# Nanobody mutations against a Bacillota HTH hxlR-type domain-containing protein

Target, the HTH hxlR-type domain-containing protein from Bacillota: MQQTEETELFVECPVASVQKVVRGKWSMVILSFLRHKTLRFGALSRKMPMVTQANLTKELRMLESYGLIHREVYPQVPPKVEYSLTEMGHKFMPVLDALETFASTYESENEKVVNP

Starting nanobody, numbered sequentially along the chain: QVQLQESGGGLVQPGSSLRLSCAASGFKFSKYDMHWVRQAPGKGPEWVSSIHYQLGFINYATSVKGRFSISRDNPSKTLYLQMNSLRPEDSAVYYCAADGENDDSESPGEYTYRGQGTQVTVSS

Folding the sequences together gives this model.
């Protein structure tokens, strides 16, 4: 109820309506790592050591709930859990391509300022 | 056989700089994420910095960000850590670590390969 007017305004914009899907601080980075291969939780955690296990779990759960990643549990001892992109997650990859191109330009301009 | 050989440690005064190197052999260096991890006496291992083989992502622990700079040279199979503005709390054994392309361990601190370490001591 508190967010009714803000929510209605953003829902009318297509970009705003999907922005929530990748709103998490680490969402796009996780998708970037999963683009190339299926990964277990430990592998993702080692790629992102600055992220706590609790926060990584929250980010993965959010991406799963929005249908961008798939969590597969293999019944073995100890249990094996894998994360991969869904069909919808793969459809997000052109957006990541554009972002990577922009990031290269952005980092180059910031590097010139920081490393004269 | 895999080797990670760290060098460049030493005893220095606070505010000094050191450059650590890690020479790698026995694996396809360009396909591994590379890390620096340090361990002070009586403490557990502490992650310092990472440089990913995919996308070139670089990350630092909050305690060293802005002072340390990680880099890698894939042709020479060498990992570097430039440490500036060193503080006494940076004193530790610094380890080079590699994490393999298909390593699916569930342990966050269990790297595929780890070197013997090089001692860095910062004292007045």
């Amino acid at each position: 109820m508190q967010q009714t007017e803000e929510t209605e305004l953003f829902v009318e914009c297509p970009v705003a309506s999907v922005q929530k899907v990748v709103r998490g601080k680490w969402s796009m980075v996780i998708l970037s790592f999963l683009r190339h291969k299926t990964l277990r939780f430990g592998a993702l955690s080692r790629k992102m050591p600055m992220v706590t296990q609790a926060n990584l779990t929250k980010e993965l759960r959010m991406l799963e709930s929005y249908g961008l990643i798939h969590r597969e549990v293999y019944p073995q001892v100890p249990p094996k859990v894998e994360y991969s992109l869904t069909e919808m997650g793969h459809k997000f990859m052109p957006v990541l391509d554009a972002l990577e191109t922009f990031a290269s330009t952005y980092e180059s301009e910031n590097e010139k300022v920081v490393n004269p | 056989q895999v080797q990670l050989q760290e060098s460049g440690g030493g005893l220095v005064q606070p505010g000094s700089s050191l450059r650590l190197s890690c020479a790698a052999s026995g694996f396809k260096f360009s396909k591994y994420d590379m890390h620096w991890v340090r361990q002070a006496p009586g403490k557990g291992p502490e992650w310092v910095s990472s440089i990913h083989y995919q996308l070139g992502f670089i990350n630092y622990a909050t305690s060293v960000k802005g002072r340390f700079s990680i880099s890698r040279d894939n042709p020479s199979k060498t990992l570097y850590l430039q440490m500036n503005s060193l503080r006494p709390e940076d004193s530790a054994v610094y380890y080079c670590a590699a994490d393999g392309e298909n390593d699916d361990s569930e342990s966050p601190g269990e790297y595929t390969y780890r070197g013997q370490g090089t001692q860095v001591t910062v004292s007045s």

The structures and binding effects described here may be plausible, but all were computed rather than measured.

1. Against the target, the L55F/I58R mutant was predicted to perform worse than the starting design. In CDR2, it replaced one aliphatic side chain with a ring and another with a positive charge. Neither design could be placed reliably on the target, so contacts offered no explanation.

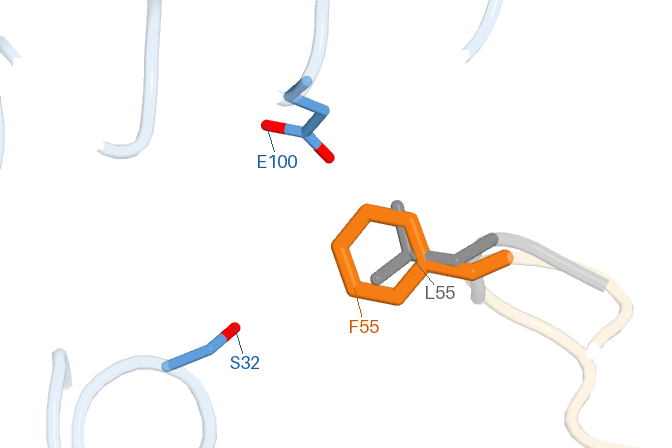
L55F near target Ser32 and Glu100 (blue), with the old side chain in gray, the new one in orange and the old binder laid onto the new pose. Dashes in these pictures mark polar contacts in a single prediction; a bond that most other predictions lack is treated as absent in the text.

2. For this binder, D99E with D104I was predicted to hinder binding. The mutations lengthened one CDR3 acid and made another hydrophobic. The binding mode remained uncertain, leaving the cause unknown, and the starting design was kept.

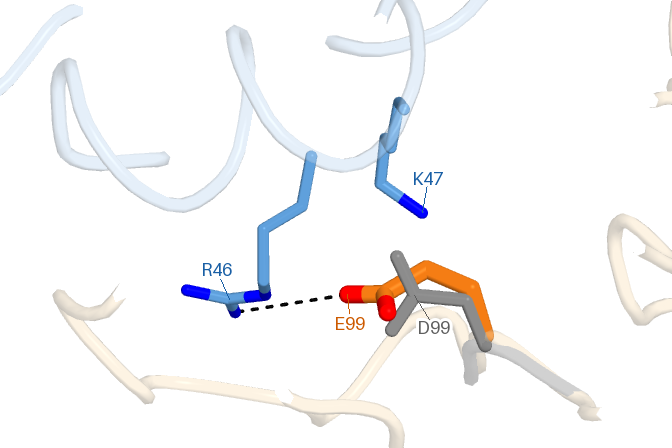
D99E near target Arg46 and Lys47, with the old binder laid onto the new pose.

3. Much tighter binding was computed for N59L with S107E. The nanobody now had a well-defined pose, with Leu59 in CDR2 against target Met50 and Glu107 in CDR3 grazing target Arg46. Leucine plausibly suited the nonpolar methionine, and an acid the nearby positive charge, but their effects were not separated. Both mutations were carried forward.

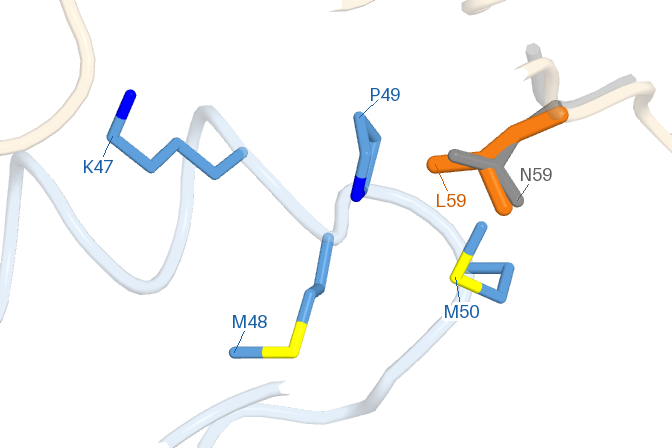
N59L beside target Lys47, Met48, Pro49 and Met50.

4. Should L59N and E101P be made, recognition of the target was expected to deteriorate sharply relative to the best design so far. Binder Leu59 had rested on target Met50, and Glu101 in CDR3 on target Lys37, but the mutant had no dependable pose. Proline removed a charge and may have constrained the loop unfavorably in this combination. The pair was dropped.

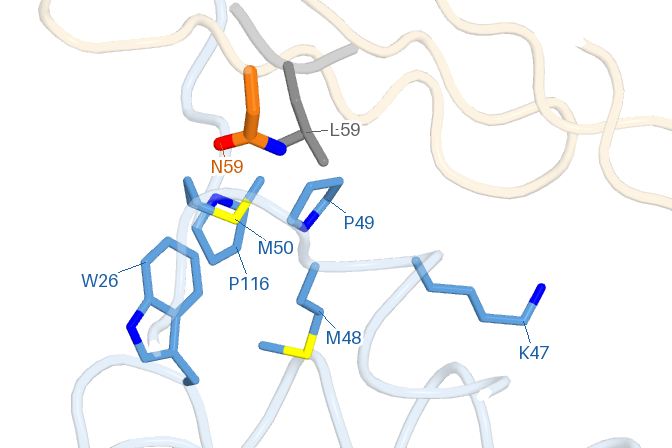
L59N with target Trp26, Pro49 and Met50 among the surrounding residues.

5. Should L59N and N102Y be adopted, the target was predicted to be held far more weakly. Asn102 in CDR3 had formed a hydrogen bond with target Lys37, which a bulky tyrosine might not reproduce. The mutant's own contacts could not be assigned with confidence, and it was discarded.

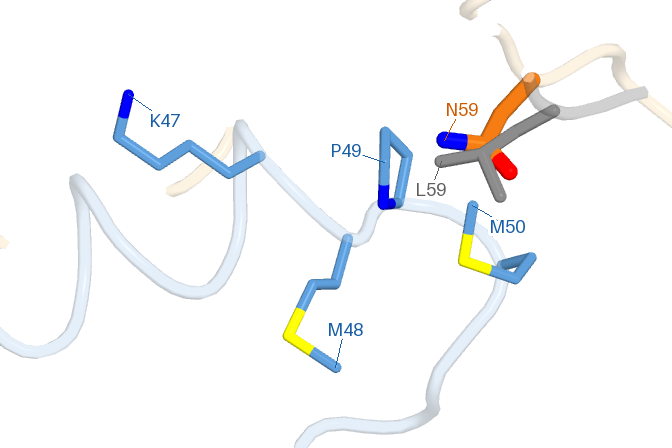
L59N alongside the target stretch from Lys47 to Met50.

6. Against the target, the modelled E101P/N102Y mutant performed far worse than the best design so far. It kept binder Leu59 but replaced two CDR3 residues that had met target Lys37, and no clear pose remained. Losing polar partners for that lysine was one possible cause, and an altered loop shape another.

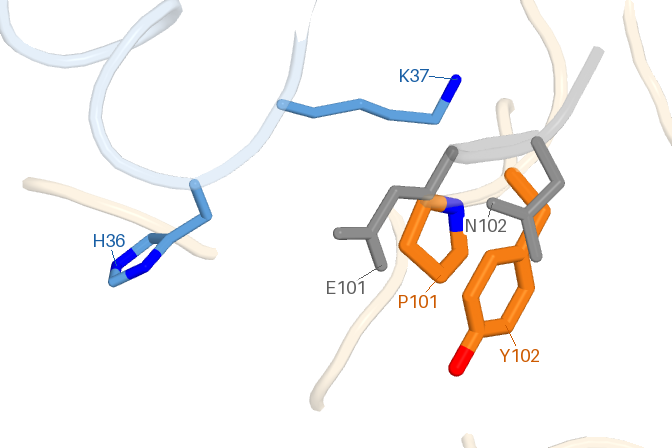
E101P and N102Y near target His36 and Lys37.

7. For this binder, D99E with N102Y was predicted to hinder binding severely. Binder Asp99 had formed a salt bridge with target Arg46, and the longer glutamate may have misplaced the charge, though the new pose was too uncertain to tell. Suspicion also fell on N102Y, which again accompanied a large loss. Neither mutation was kept.

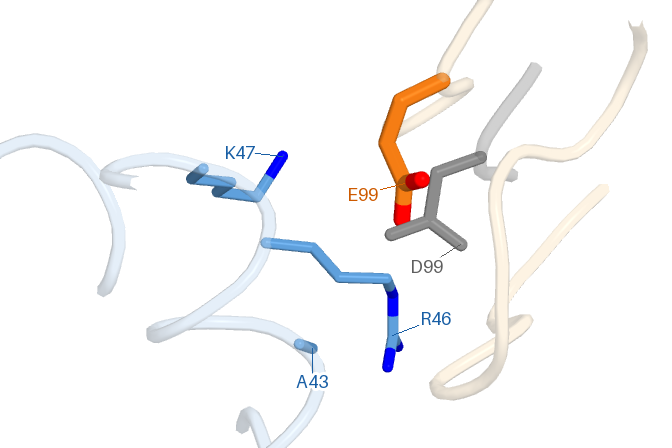
D99E beside target Ala43, Arg46 and Lys47.

8. Essentially unaltered binding was computed for L59N with E110D. Binder Asn59 lay against target Met50 as leucine had, and the shortened CDR3 acid at 110 still only brushed target Arg46. This suggested that leucine was dispensable at 59 and that its removal alone did not explain mutants 4 and 5. The best design so far stayed unchanged.

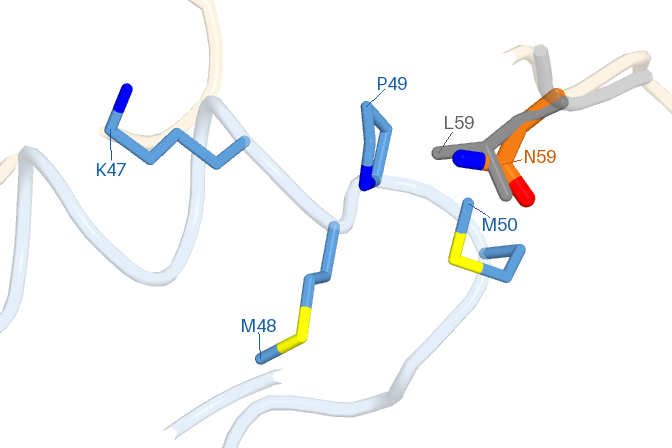
L59N next to target Lys47, Met48, Pro49 and Met50.

9. With D103E and E106Y, both in CDR3, recognition of the target was expected to deteriorate. Binder Asp103 had formed a salt bridge with target Arg46, whereas Glu103 found no stable partner. Tyr106 lay against target Arg40 and Pro78 but lacked the salt bridge that Glu106 had made to Arg40. Binder Tyr111 also lost contact with target Arg46. The added packing apparently could not replace charge pairing, and the mutant was dropped.

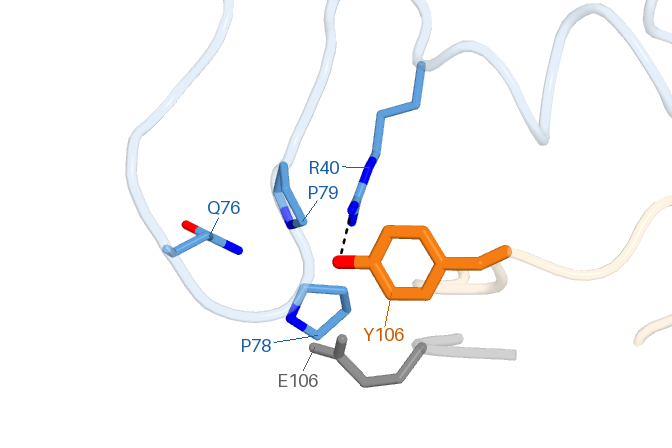
E106Y near target Arg40, Gln76, Pro78 and Pro79, with the old binder laid onto the new pose.

10. Should Q54Y and E110D be adopted, the target was predicted to be held more tightly. Tyr54 in CDR2 met target His36 as glutamine had, perhaps offering the histidine ring a broader surface. Binder position 110 remained at the fringe of target Arg46. Tyrosine seemed the likelier contributor, although it was not tested alone. Both mutations were carried forward.

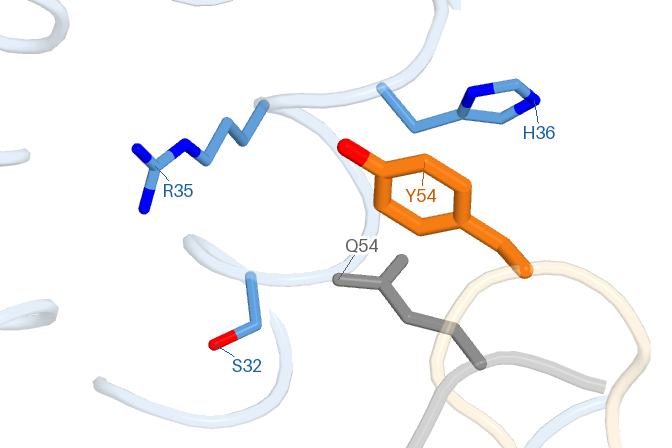
Q54Y beside target Ser32, Arg35 and His36.

11. Against the target, the Y54F/F57E mutant was predicted to perform far worse than the best design so far. Phe57 in CDR2 had covered Val29 and Phe33 on a target helix, a nonpolar patch probably ill suited to a carboxylate. Binder position 54 lost its hydroxyl at the same time, and with no reliable pose the two effects could not be distinguished.

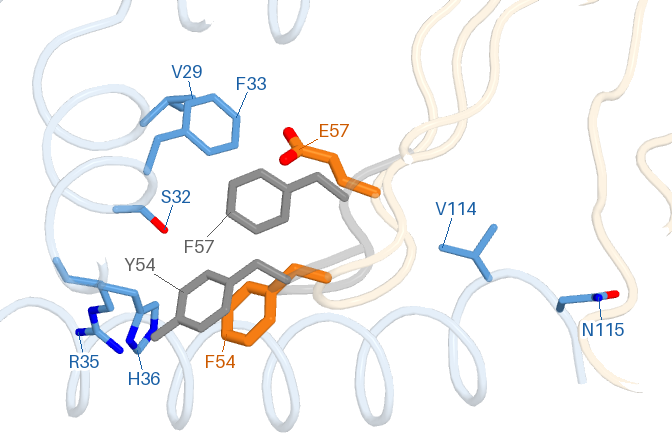
F57E and Y54F near target Val29, Ser32, Phe33 and His36.

12. For this binder, H52L with E101P was predicted to help binding. His52 in CDR2 had touched target Phe33 and Lys47, hydrogen bonding to the lysine's backbone, while Leu52 made nonpolar contact with target Val29 and Phe33. Binder Glu101 had by now formed salt bridges with target Lys37 and Lys47, whereas Pro101 leaned on target His36. The pose shifted: binder Tyr54 left target His36 for Ser32, Met93 and a hydrogen bond to Asp97, binder Asp33 lost its salt bridge to target Lys47, and binder Phe57 left target Phe33. The new fit may explain why proline was accommodated here, unlike in mutants 4 and 6. Both mutations were kept.

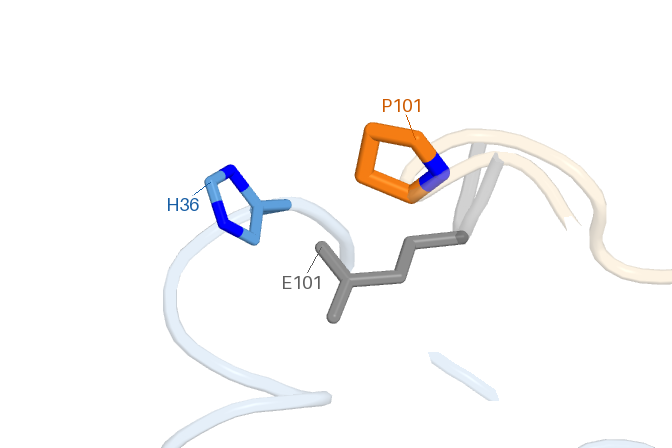
E101P near target His36, with the old binder laid onto the new pose.

13. Tighter binding was computed for D33S with L59N. Ser33 in CDR1, like the aspartate, only skimmed target Phe33, and binder Asn59 kept leucine's contact with target Met50 but not with Trp26. Binder His35 and Leu52 gained contacts with target Pro49 and Met50, respectively, and binder Tyr53 hydrogen bonded to the backbone of target Ser32. Meanwhile, binder Tyr54 left target Met93 and Asp97, and the backbone of binder Leu55 lost its hydrogen bond to target Glu100. Removing an acid that had lost its partner may have let the interface settle, but neither mutation was isolated. Both were carried forward.

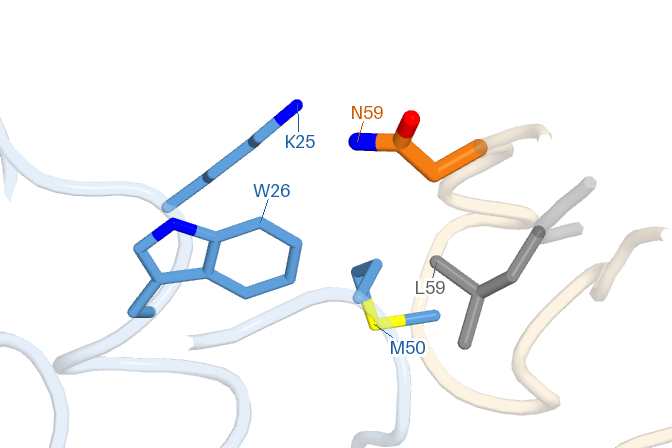
L59N near target Lys25, Trp26 and Met50.

14. Should Y54L and F57I be made, recognition of the target was expected to deteriorate. Binder Tyr54 had nestled among target Met28, Val29, Ser32 and Leu96, hydrogen bonding to the Leu96 backbone. Leu54 reached target Glu100 but lost that bond and the Val29 contact. Binder position 57 switched from target Val29 to Trp26, and binder Tyr53 lost its packing against target Ser32. The smaller aliphatic side chains probably fitted this helical surface less well, and neither was kept.

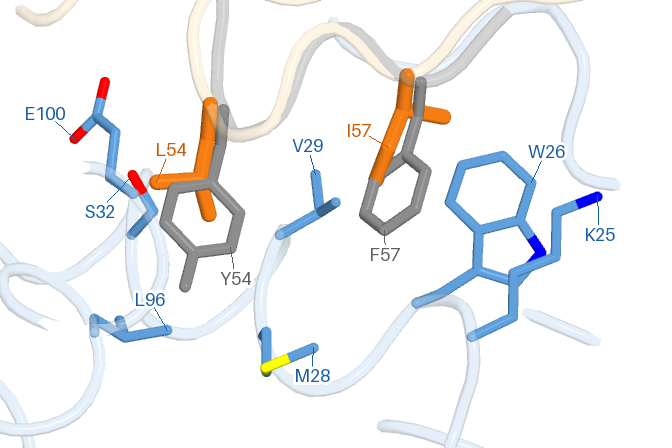
Y54L and F57I among target Trp26, Met28, Val29, Ser32, Leu96 and Glu100.

15. With L52M and Y54I, the target was predicted to be held far more weakly. Binder Met52 kept leucine's contact with target Met50 but not with Val29. Ile54 touched target Val29, Ser32 and Glu100, giving up Met28, Leu96 and the backbone hydrogen bond. Binder Leu55 reached target Met28, but binder Tyr53 again lost packing against target Ser32. This discarded mutant reinforced the case for tyrosine at 54, although methionine may have shared responsibility.

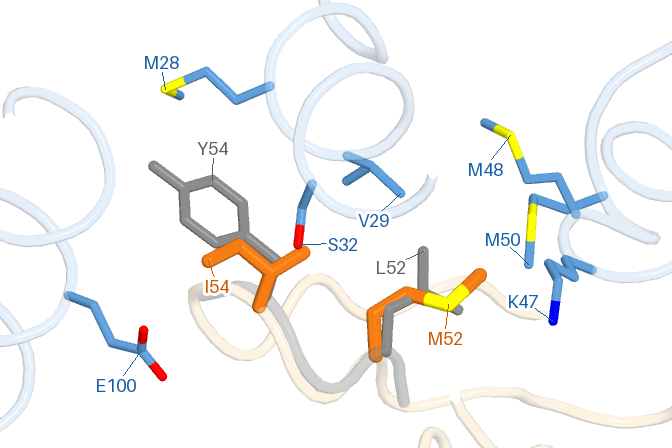
Y54I and L52M near target Met28, Val29, Ser32, Met50 and Glu100.

16. Against the target, the modelled S50Y/D103E mutant performed far worse than the best design so far. Ser50 in CDR2 had sat just within reach of target Pro49 and Met50, where a tyrosine may have lacked room. Binder Asp103 had made a salt bridge to target Arg46 and backbone hydrogen bonds to Arg46 and Lys47. Either mutation could have disrupted the fit, and no trustworthy pose emerged to show which.

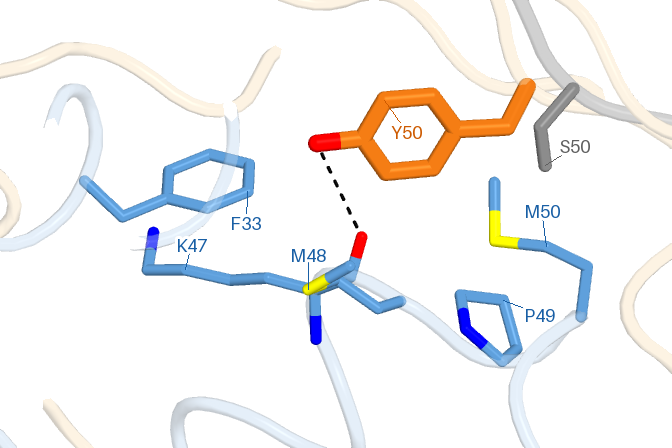
S50Y beside target Phe33, Lys47, Met48, Pro49 and Met50.

The best design overall was mutant 13: QVQLQESGGGLVQPGSSLRLSCAASGFKFSKYSMHWVRQAPGKGPEWVSSILYYLGFINYATSVKGRFSISRDNPSKTLYLQMNSLRPEDSAVYYCAADGPNDDSEEPGDYTYRGQGTQVTVSS

It carried D33S, H52L, Q54Y, E101P, S107E and E110D, with position 59 back to asparagine. Its interface was modelled with confidence, and its predicted binding was far better than that of the starting design.

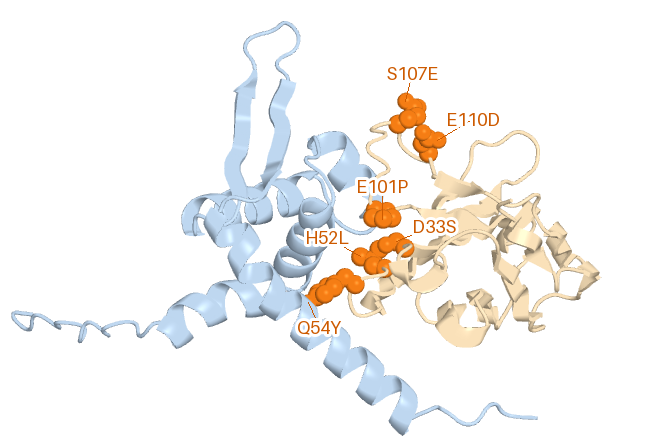
The whole final complex, with the target in pale blue, the binder in pale orange and the side chains that differ from the start as orange spheres.

Overall, the predictions favored a largely nonpolar and aromatic CDR2 against the target's helices. Binder Leu52 spanned target Val29 and Met50, Phe57 covered target Val29, and Leu55 met target Leu99 and Glu100. Binder Tyr53 and Tyr54 combined ring packing with hydrogen bonds to the target backbone. Binder His35 and framework Trp47 rested on the target's Pro49–Met50 loop, beside which binder position 59 accepted asparagine or leucine.

In CDR3, the predictions favored acids facing the target's basic residues: binder Asp99 with target Arg46 and Lys47, Asp103 with Arg46, Asp104 with Lys37, and Glu106 with Arg40. Proline at binder position 101 was favored only alongside Leu52. They disfavored mutants that lengthened binder Asp99 or Asp103, removed the charge at 104 or 106, put tyrosine at 50 or 102, or replaced Leu52, Tyr54 or Phe57. Because every mutant combined two mutations, these preferences for single positions remained inferences.